# Side-chain replacements in a minibinder for a ComF family protein

The target is a ComF family protein from Brochothrix thermosphacta.

Target sequence: MKQSGLQLKIHSLYEYDETAQSFMTQFKYQEDWLLAGCFRKEVRQLLQLHKSKAVIVPIPQTERSKRFFNQTEALLNETKMSYEPILMTNSAKRQARKTRINRLTATDEFECIRTCSRTQALLFDDVCTTGATLYRAQRCLLKQGIEVIGACVLFRVRK

Starting binder sequence: NRLLDRLIEAADEYADRIRDRAEARRLRREFLERVAVFLRNGGTDEDDARAIAQVLDRIVRASQ

Computed backbone of the complex, before any changes:
Amino acid sequence: MKQSGLQLKIHSLYEYDETAQSFMTQFKYQEDWLLAGCFRKEVRQLLQLHKSKAVIVPIPQTERSKRFFNQTEALLNETKMSYEPILMTNSAKRQARKTRINRLTATDEFECIRTCSRTQALLFDDVCTTGATLYRAQRCLLKQGIEVIGACVLFRVRK
Amino acid sequence: NRLLDRLIEAADEYADRIRDRAEARRLRREFLERVAVFLRNGGTDEDDARAIAQVLDRIVRASQ
């Protein structure tokens, strides 16, 4: 999972195969967060293994659901681990500002919207396909002086 | 399949919290029957996955 000379270690619990896709479709469609309850122990263990002293930073949800439910934060809440939701998607910020400068910055996907005293971050997301979203989050945090030491995901597509 | 194994294990963990033990046994049995149908149909059928998710949701709600 390389892009532009940056490297990111991505740790996953499950392969995002056809069986996993069938269940993820149904869980998201039903809007009950069964995933948060079913996987909380495994997610907690994976995060504990890789967190070290870094702050956990969830990938913000894009406009993928008409409900705008934040599945990533729901999973983290069930782990009872501390996290910092310091990233926002540029589409959400573009709506708030409506300026030409904001449209040009939207090409970066993410913006860091809160200060963070930690210098290291561990990214968390529910599904990783190509890793492009994780790399963009890493780039955004690096601009703020925050080193991304890795990423943890529940499901990952294999190449 | 590790994902299905995890879902079965989770269903058992939640069902163990259900006070009505006869209800817990009925829900566990229904859950496993739905998993068996899903596997017989190739392990990718979305309607079968929906049925499993619905029973799991009932188990979780009953365990609260």

All structures and outcomes here are computed predictions, and none comes from an experiment.

## 1. Position 6

What does glutamine in place of the binder's Arg6 do?

The modelled interface deteriorates, so the starting sequence remains the working design. Arginine, on helix 1, lies against the target's Tyr14, Phe39 and Glu42, forms a salt bridge with Glu42 and hydrogen-bonds to the Cys38 backbone. Glutamine keeps that hydrogen bond but loses the bridge and the tyrosine contact, and the binder shifts. Arginine's reach and charge probably both help.

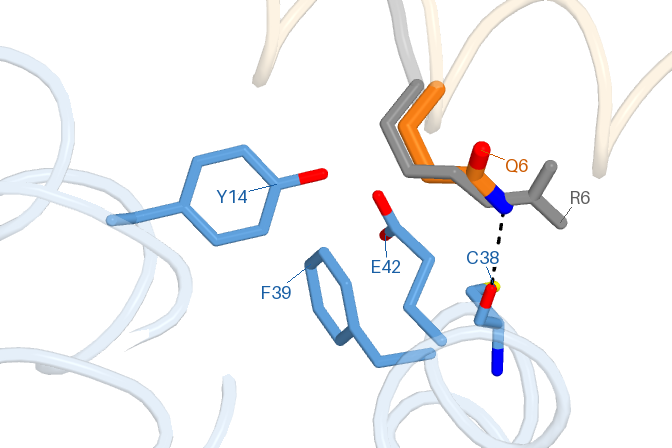
Glutamine in place of Arg6 near Tyr14, Cys38, Phe39 and Glu42, with the old side chain gray, the new one orange and these target residues blue. Only one of the repeated predictions is pictured each time, with dashes for its possible hydrogen bonds; only those that persist from model to model count as bonds in the text.

## 2. Position 7

How does the binder fare with glutamine in place of Leu7?

The modelled interface deteriorates sharply, and the candidate is dropped. Leucine, on helix 1, rests against the target's Phe23 and Cys38. With glutamine, the binder cannot be placed reliably at all. A likely reason is that a polar amide is costly to bury on this hydrophobic patch.

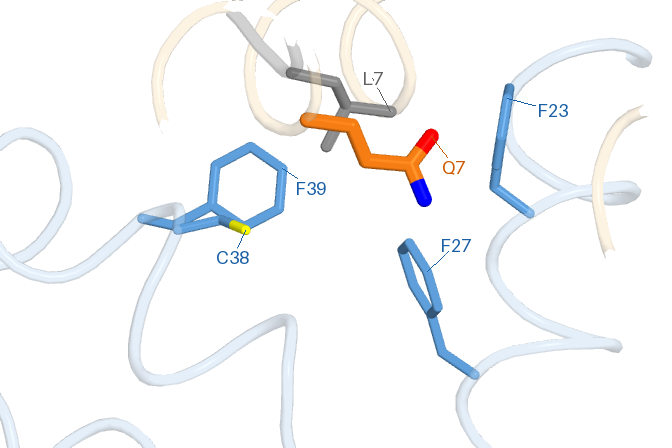
Glutamine in place of Leu7, laid onto the earlier pose, beside the target's Phe23, Phe27, Cys38 and Phe39.

## 3. Position 10

What follows from glycine in place of Ala10, a turn further along?

The modelled interface is about the same, and alanine stays. Its methyl group meets the target's Cys38, which glycine only grazes. The binder's Leu7 also loses Cys38, and its Tyr14 loses a hydrogen bond to the target's Gly37 backbone, suggesting that these contacts are dispensable.

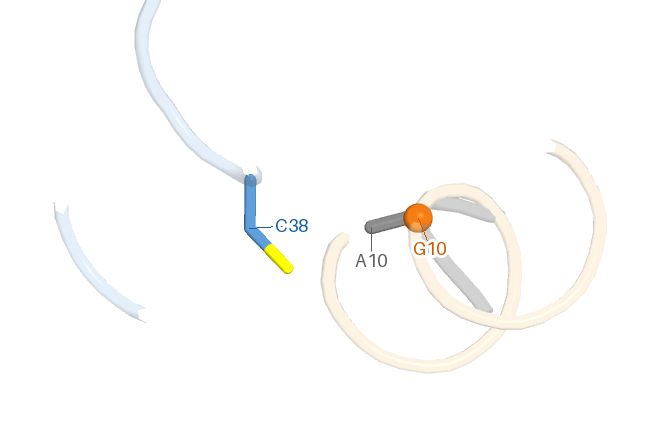
Glycine in place of Ala10, beside the target's Cys38.

## 4. Position 36

What is the effect of aspartate in place of Ala36, on the binder's helix 2?

The modelled interface improves, and Asp36 enters the working design. Neither side chain has a consistent partner on the target. Elsewhere, the binder's Leu3 gains contact with the target's Tyr14, but the contacts do not explain how the replacement helps.

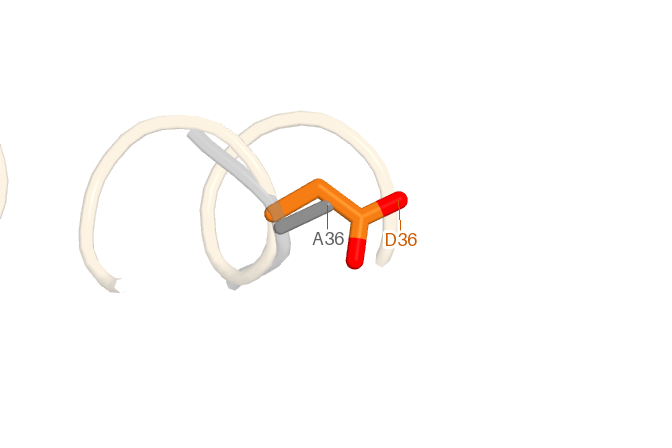
Aspartate in place of Ala36, with no target residue near enough to draw.

## 5. Position 57

What happens on helix 3 with tyrosine in place of Asp57?

This replacement improves the modelled interface and is carried forward. Aspartate touches the target's Leu34, while tyrosine reaches Gln30 as well. The ring plausibly offers a broader packing surface, and removing a negative charge near the target's Asp32 may also help.

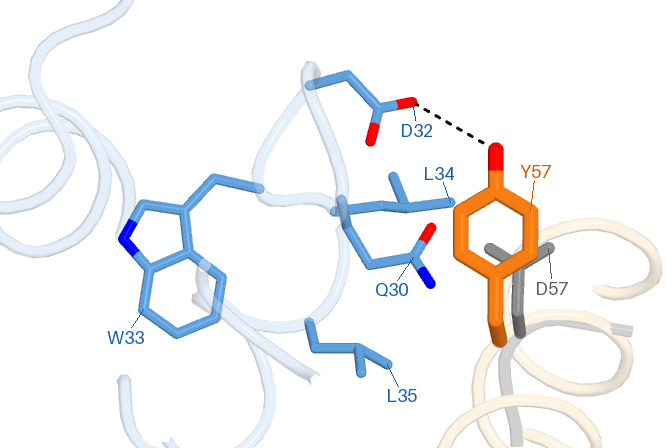
Tyrosine in place of Asp57, among the target's Gln30, Asp32, Trp33, Leu34 and Leu35.

## 6. Position 57

What does proline in place of the new Tyr57 do?

The modelled interface deteriorates, so tyrosine stays. Proline trades the target's Gln30 and Leu34 for Leu35, and the binder's Ala49 loses the target's Phe23. A new salt bridge from binder Arg61 to target Asp32 does not compensate. Losing the aromatic ring probably matters, and proline, which lacks a backbone amide hydrogen, may distort the helix.

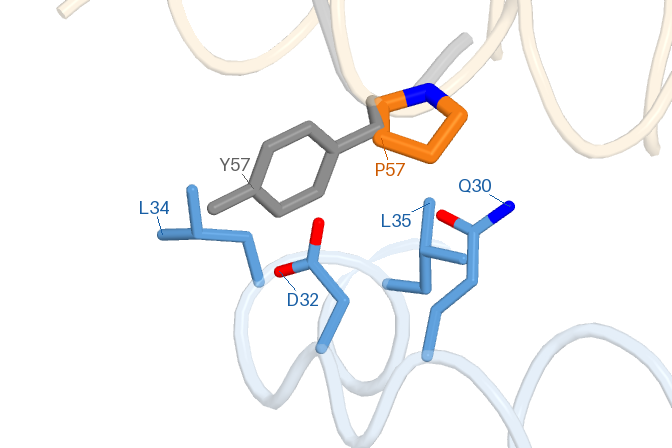
Proline in place of Tyr57, near the target's Gln30, Asp32, Leu34 and Leu35.

## 7. Position 17

How does tryptophan in place of the binder's Arg17 compare?

The modelled interface holds level, and the working design keeps arginine. That helix 1 side chain sits near the target's Arg40, a like charge. Tryptophan removes the pairing but finds no lasting contact, so any repulsion seems to cost little.

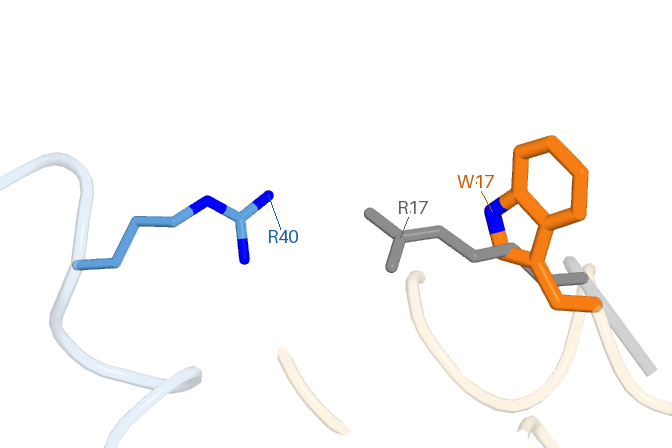
Tryptophan in place of Arg17, near the target's Arg40.

## 8. Position 60

What comes of aspartate in place of Val60, late in helix 3?

The modelled interface deteriorates, and valine is retained. Both residues touch the target's Leu34, but a carboxylate is presumably a poorer neighbour for leucine than valine's hydrocarbon. Although helix 3 gains contacts elsewhere, the binder's Leu3 and Arg6 no longer pack against the target's Tyr14 and Glu42, respectively.

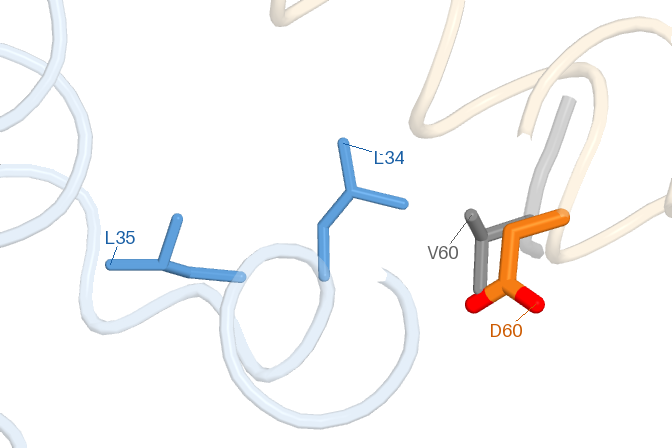
Aspartate in place of Val60, beside the target's Leu34 and Leu35.

## 9. Position 3

How does the binder respond to serine in place of Leu3?

The modelled interface deteriorates greatly, and the candidate is set aside. Leucine, early in helix 1, nestles among the target's Tyr14, Ala20, Phe39 and Phe155. With serine, the prediction settles on no trustworthy arrangement. A small polar side chain probably leaves this largely aromatic pocket unfilled.

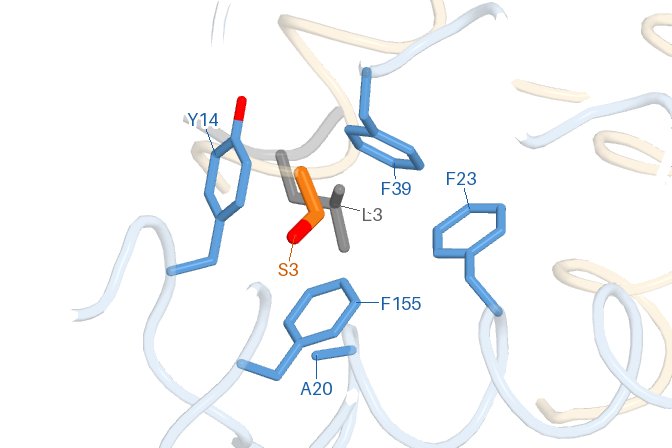
Serine in place of Leu3, laid onto the earlier pose, among the target's Tyr14, Ala20, Phe23, Phe39 and Phe155.

## 10. Position 57

What about histidine in place of the binder's Tyr57?

The modelled interface fares about equally, so tyrosine remains. Histidine keeps the contacts with the target's Gln30 and Leu34, and also touches and hydrogen-bonds to Asp32. Alongside the aspartate and proline results, this suggests that the site suits a flat aromatic ring with a polar edge.

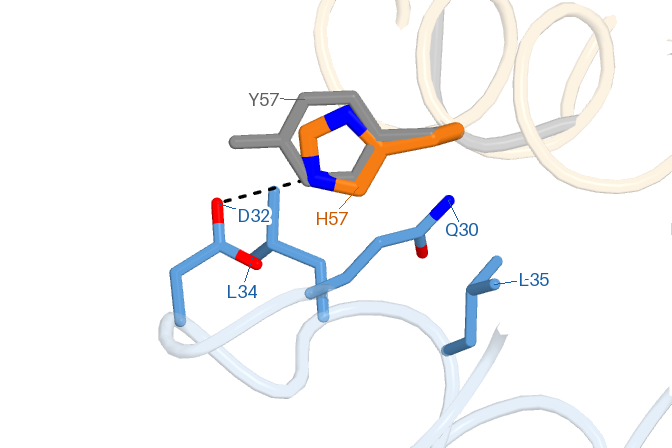
Histidine in place of Tyr57, near the target's Gln30, Asp32, Leu34 and Leu35.

## 11. Position 50

What does histidine in place of Arg50 do on helix 3?

It leaves the modelled interface much as it was and is not adopted. Either side chain lies against the target's Gln26, so that contact does not appear to need arginine. The binder's Leu3 picks up the target's Phe23 without evident benefit.

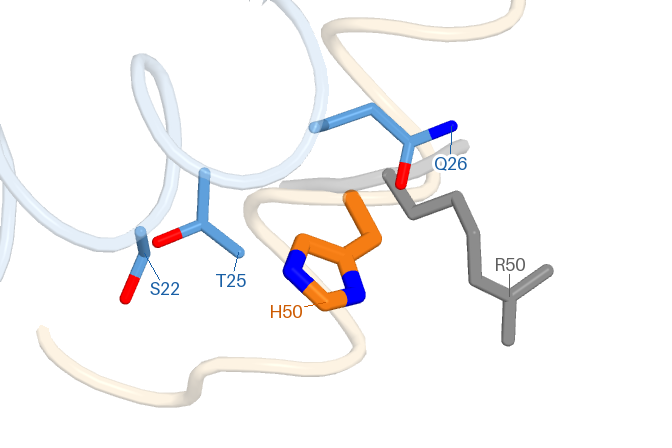
Histidine in place of Arg50, near the target's Ser22, Thr25 and Gln26.

## 12. Position 13

How does a candidate with glutamine in place of Glu13 fare?

The modelled interface is essentially unchanged, and glutamate stays. Neither residue engages the target consistently from this spot on helix 1, which may be why removing the charge matters so little.

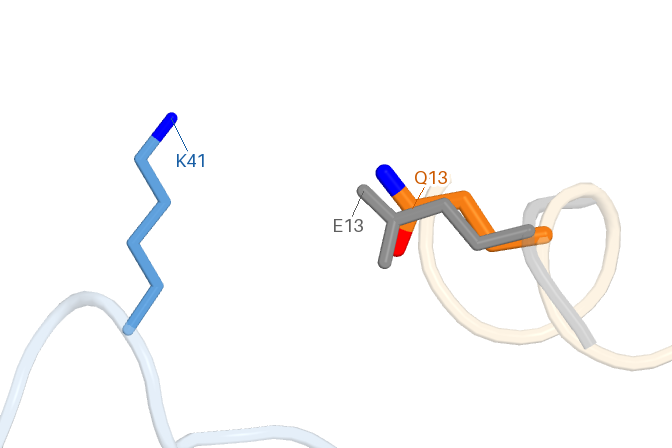
Glutamine in place of Glu13, near the target's Lys41.

## 13. Position 17

What results from glycine in place of the binder's Arg17?

The modelled interface holds steady overall, and the working design stands. Like tryptophan, glycine removes the charge near the target's Arg40 and makes no regular contact. Elsewhere, the binder's Leu3, Arg6 and Leu56 gain interactions while its Phe38 and Gly43 lose theirs. Position 17 appears to tolerate very different sizes.

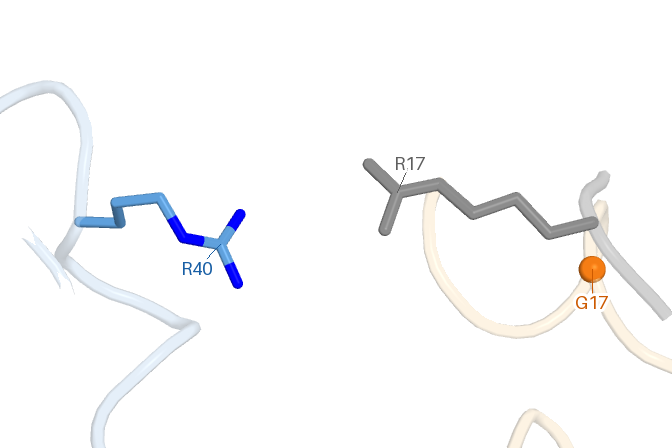
Glycine in place of Arg17, near the target's Arg40.

## 14. Position 14

What happens with valine in place of the binder's own Tyr14?

The modelled interface deteriorates severely, so tyrosine is kept. This helix 1 residue only brushes the target's Gly37, Cys38 and Arg40. Valine has no stable contact, and the binder's Tyr57 loses the target's Leu34. These modest changes do not fully explain so large an effect.

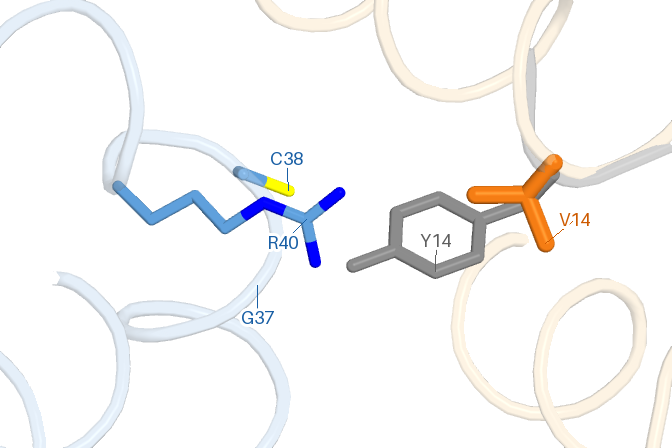
Valine in place of binder Tyr14, near the target's Gly37, Cys38 and Arg40.

## 15. Position 6

What is the effect of isoleucine in place of the binder's Arg6?

The modelled interface deteriorates steeply, and arginine stays. Isoleucine still touches the target's Tyr14 and Glu42 but loses Phe39 and the hydrogen bond to the Cys38 backbone. A salt bridge appears between binder Glu13 and target Lys41, without making up the loss. Glutamine keeps both lost contacts and costs less, albeit in an earlier design, which hints at their importance.

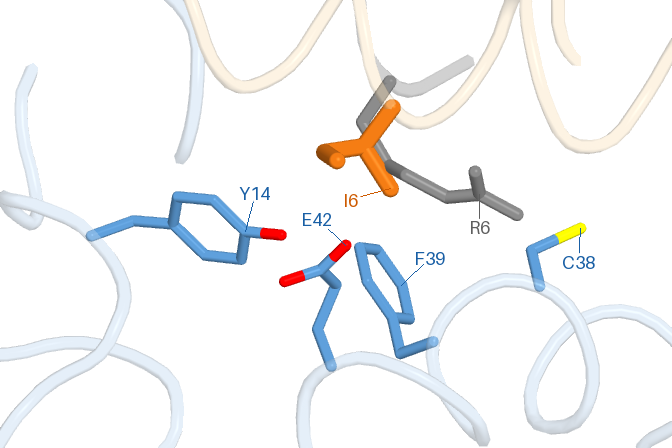
Isoleucine in place of Arg6, among the target's Tyr14, Cys38, Phe39 and Glu42.

## 16. Position 14

How does lysine in place of the binder's Tyr14 compare?

The modelled interface deteriorates, though less than with valine, and the candidate is discarded. The light contacts with the target's Gly37, Cys38 and Arg40 give way to nothing persistent, although binder Arg6 regains its salt bridge with target Glu42. Perhaps tyrosine supports the binder's own fold, a role that long, helix-friendly lysine could fill better than short, branched valine.

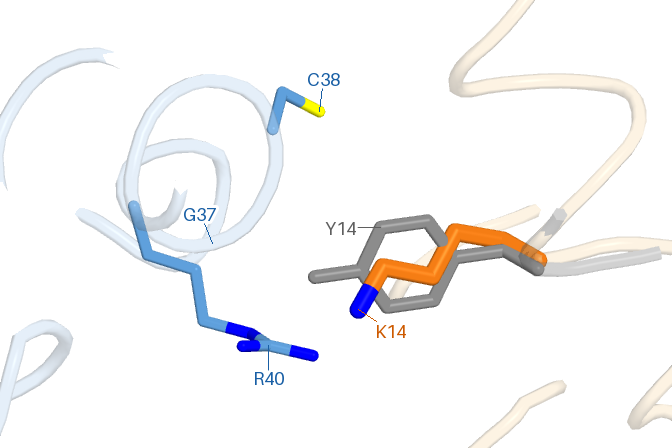
Lysine in place of binder Tyr14, near the target's Gly37, Cys38 and Arg40.

## 17. Position 53

What follows from isoleucine in place of Ala53, on helix 3?

The modelled interface improves greatly, and Ile53 joins the working design. Alanine reaches only the target's Gln26, whereas isoleucine also meets Ser22 and Phe23, probably filling space that a methyl group leaves open. The binder's Leu3 and Leu7 gain the target's Thr19 and Phe39, respectively, and Arg6 bridges to target Glu42. The binder's Phe38 and Gly43 lose their contacts, so the gain may partly reflect a reseating of the helices.

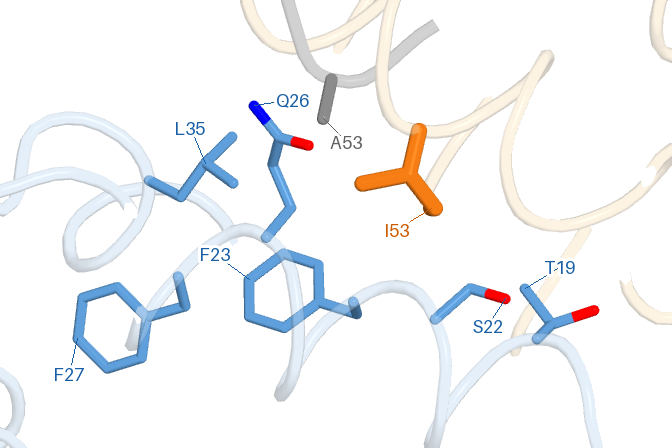
Isoleucine in place of Ala53, among the target's Thr19, Ser22, Phe23, Gln26, Phe27 and Leu35.

## 18. Position 46

What does proline in place of the binder's Glu46 do?

The modelled interface stays about level, and the replacement is not kept. Glutamate skims the target's Ser22, while proline rests against Glu18. The position lies at the start of helix 3, where proline is generally easier to accommodate, which may explain the tolerance.

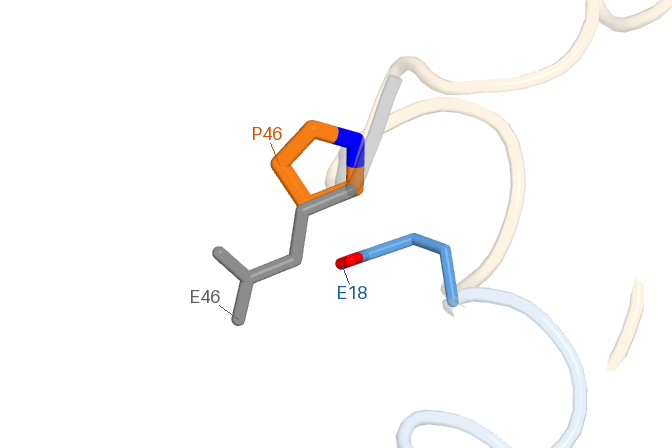
Proline in place of Glu46, beside the target's Glu18.

## What this target wants from a binder

The best design overall carries aspartate in place of Ala36, isoleucine in place of Ala53 and tyrosine in place of Asp57. Its interface is confidently predicted and greatly improved over that of the starting model.

Final binder sequence: NRLLDRLIEAADEYADRIRDRAEARRLRREFLERVDVFLRNGGTDEDDARAIIQVLYRIVRASQ

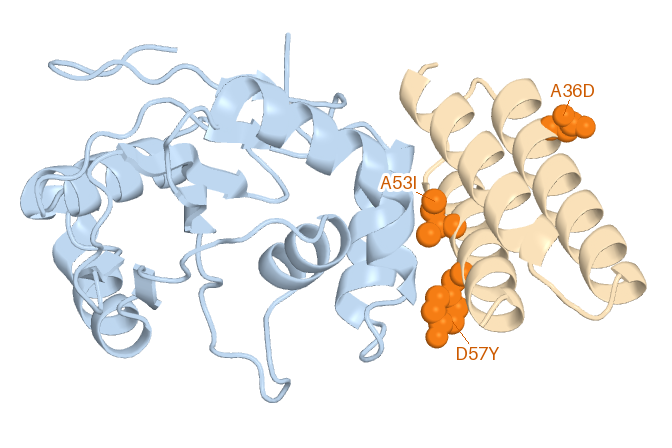
The whole final complex, with the target pale blue, the binder pale orange and the side chains that differ from the start as orange spheres.

The predictions favor an interface carried by helices 1 and 3. On helix 1, they favor hydrophobic side chains at positions 3 and 7: Leu3 in the pocket lined by the target's Tyr14, Ala20, Phe39 and Phe155, and Leu7 against the target's Phe23 and Phe39. Position 6 suits a long, positive hydrogen-bond donor, with arginine reaching both the target's Cys38 backbone and Glu42. The binder's Tyr14 is preferred to valine or lysine despite its modest contact.

On helix 3, they favor a larger hydrophobic residue such as isoleucine at 53, against the target's Phe23. Tyrosine or histidine suits 57, beside the target's Gln30, Asp32 and Leu34, and nonpolar valine suits 60, against that same leucine. Away from the interface, the binder's Asp36 is favored for unclear reasons, while positions 10, 13, 17, 46 and 50 tolerate the replacements tried.

The predictions argue against polar residues at 3 and 7, shorter neutral residues at 6, loss of the ring at 14, proline at 57, and aspartate at 57 or 60.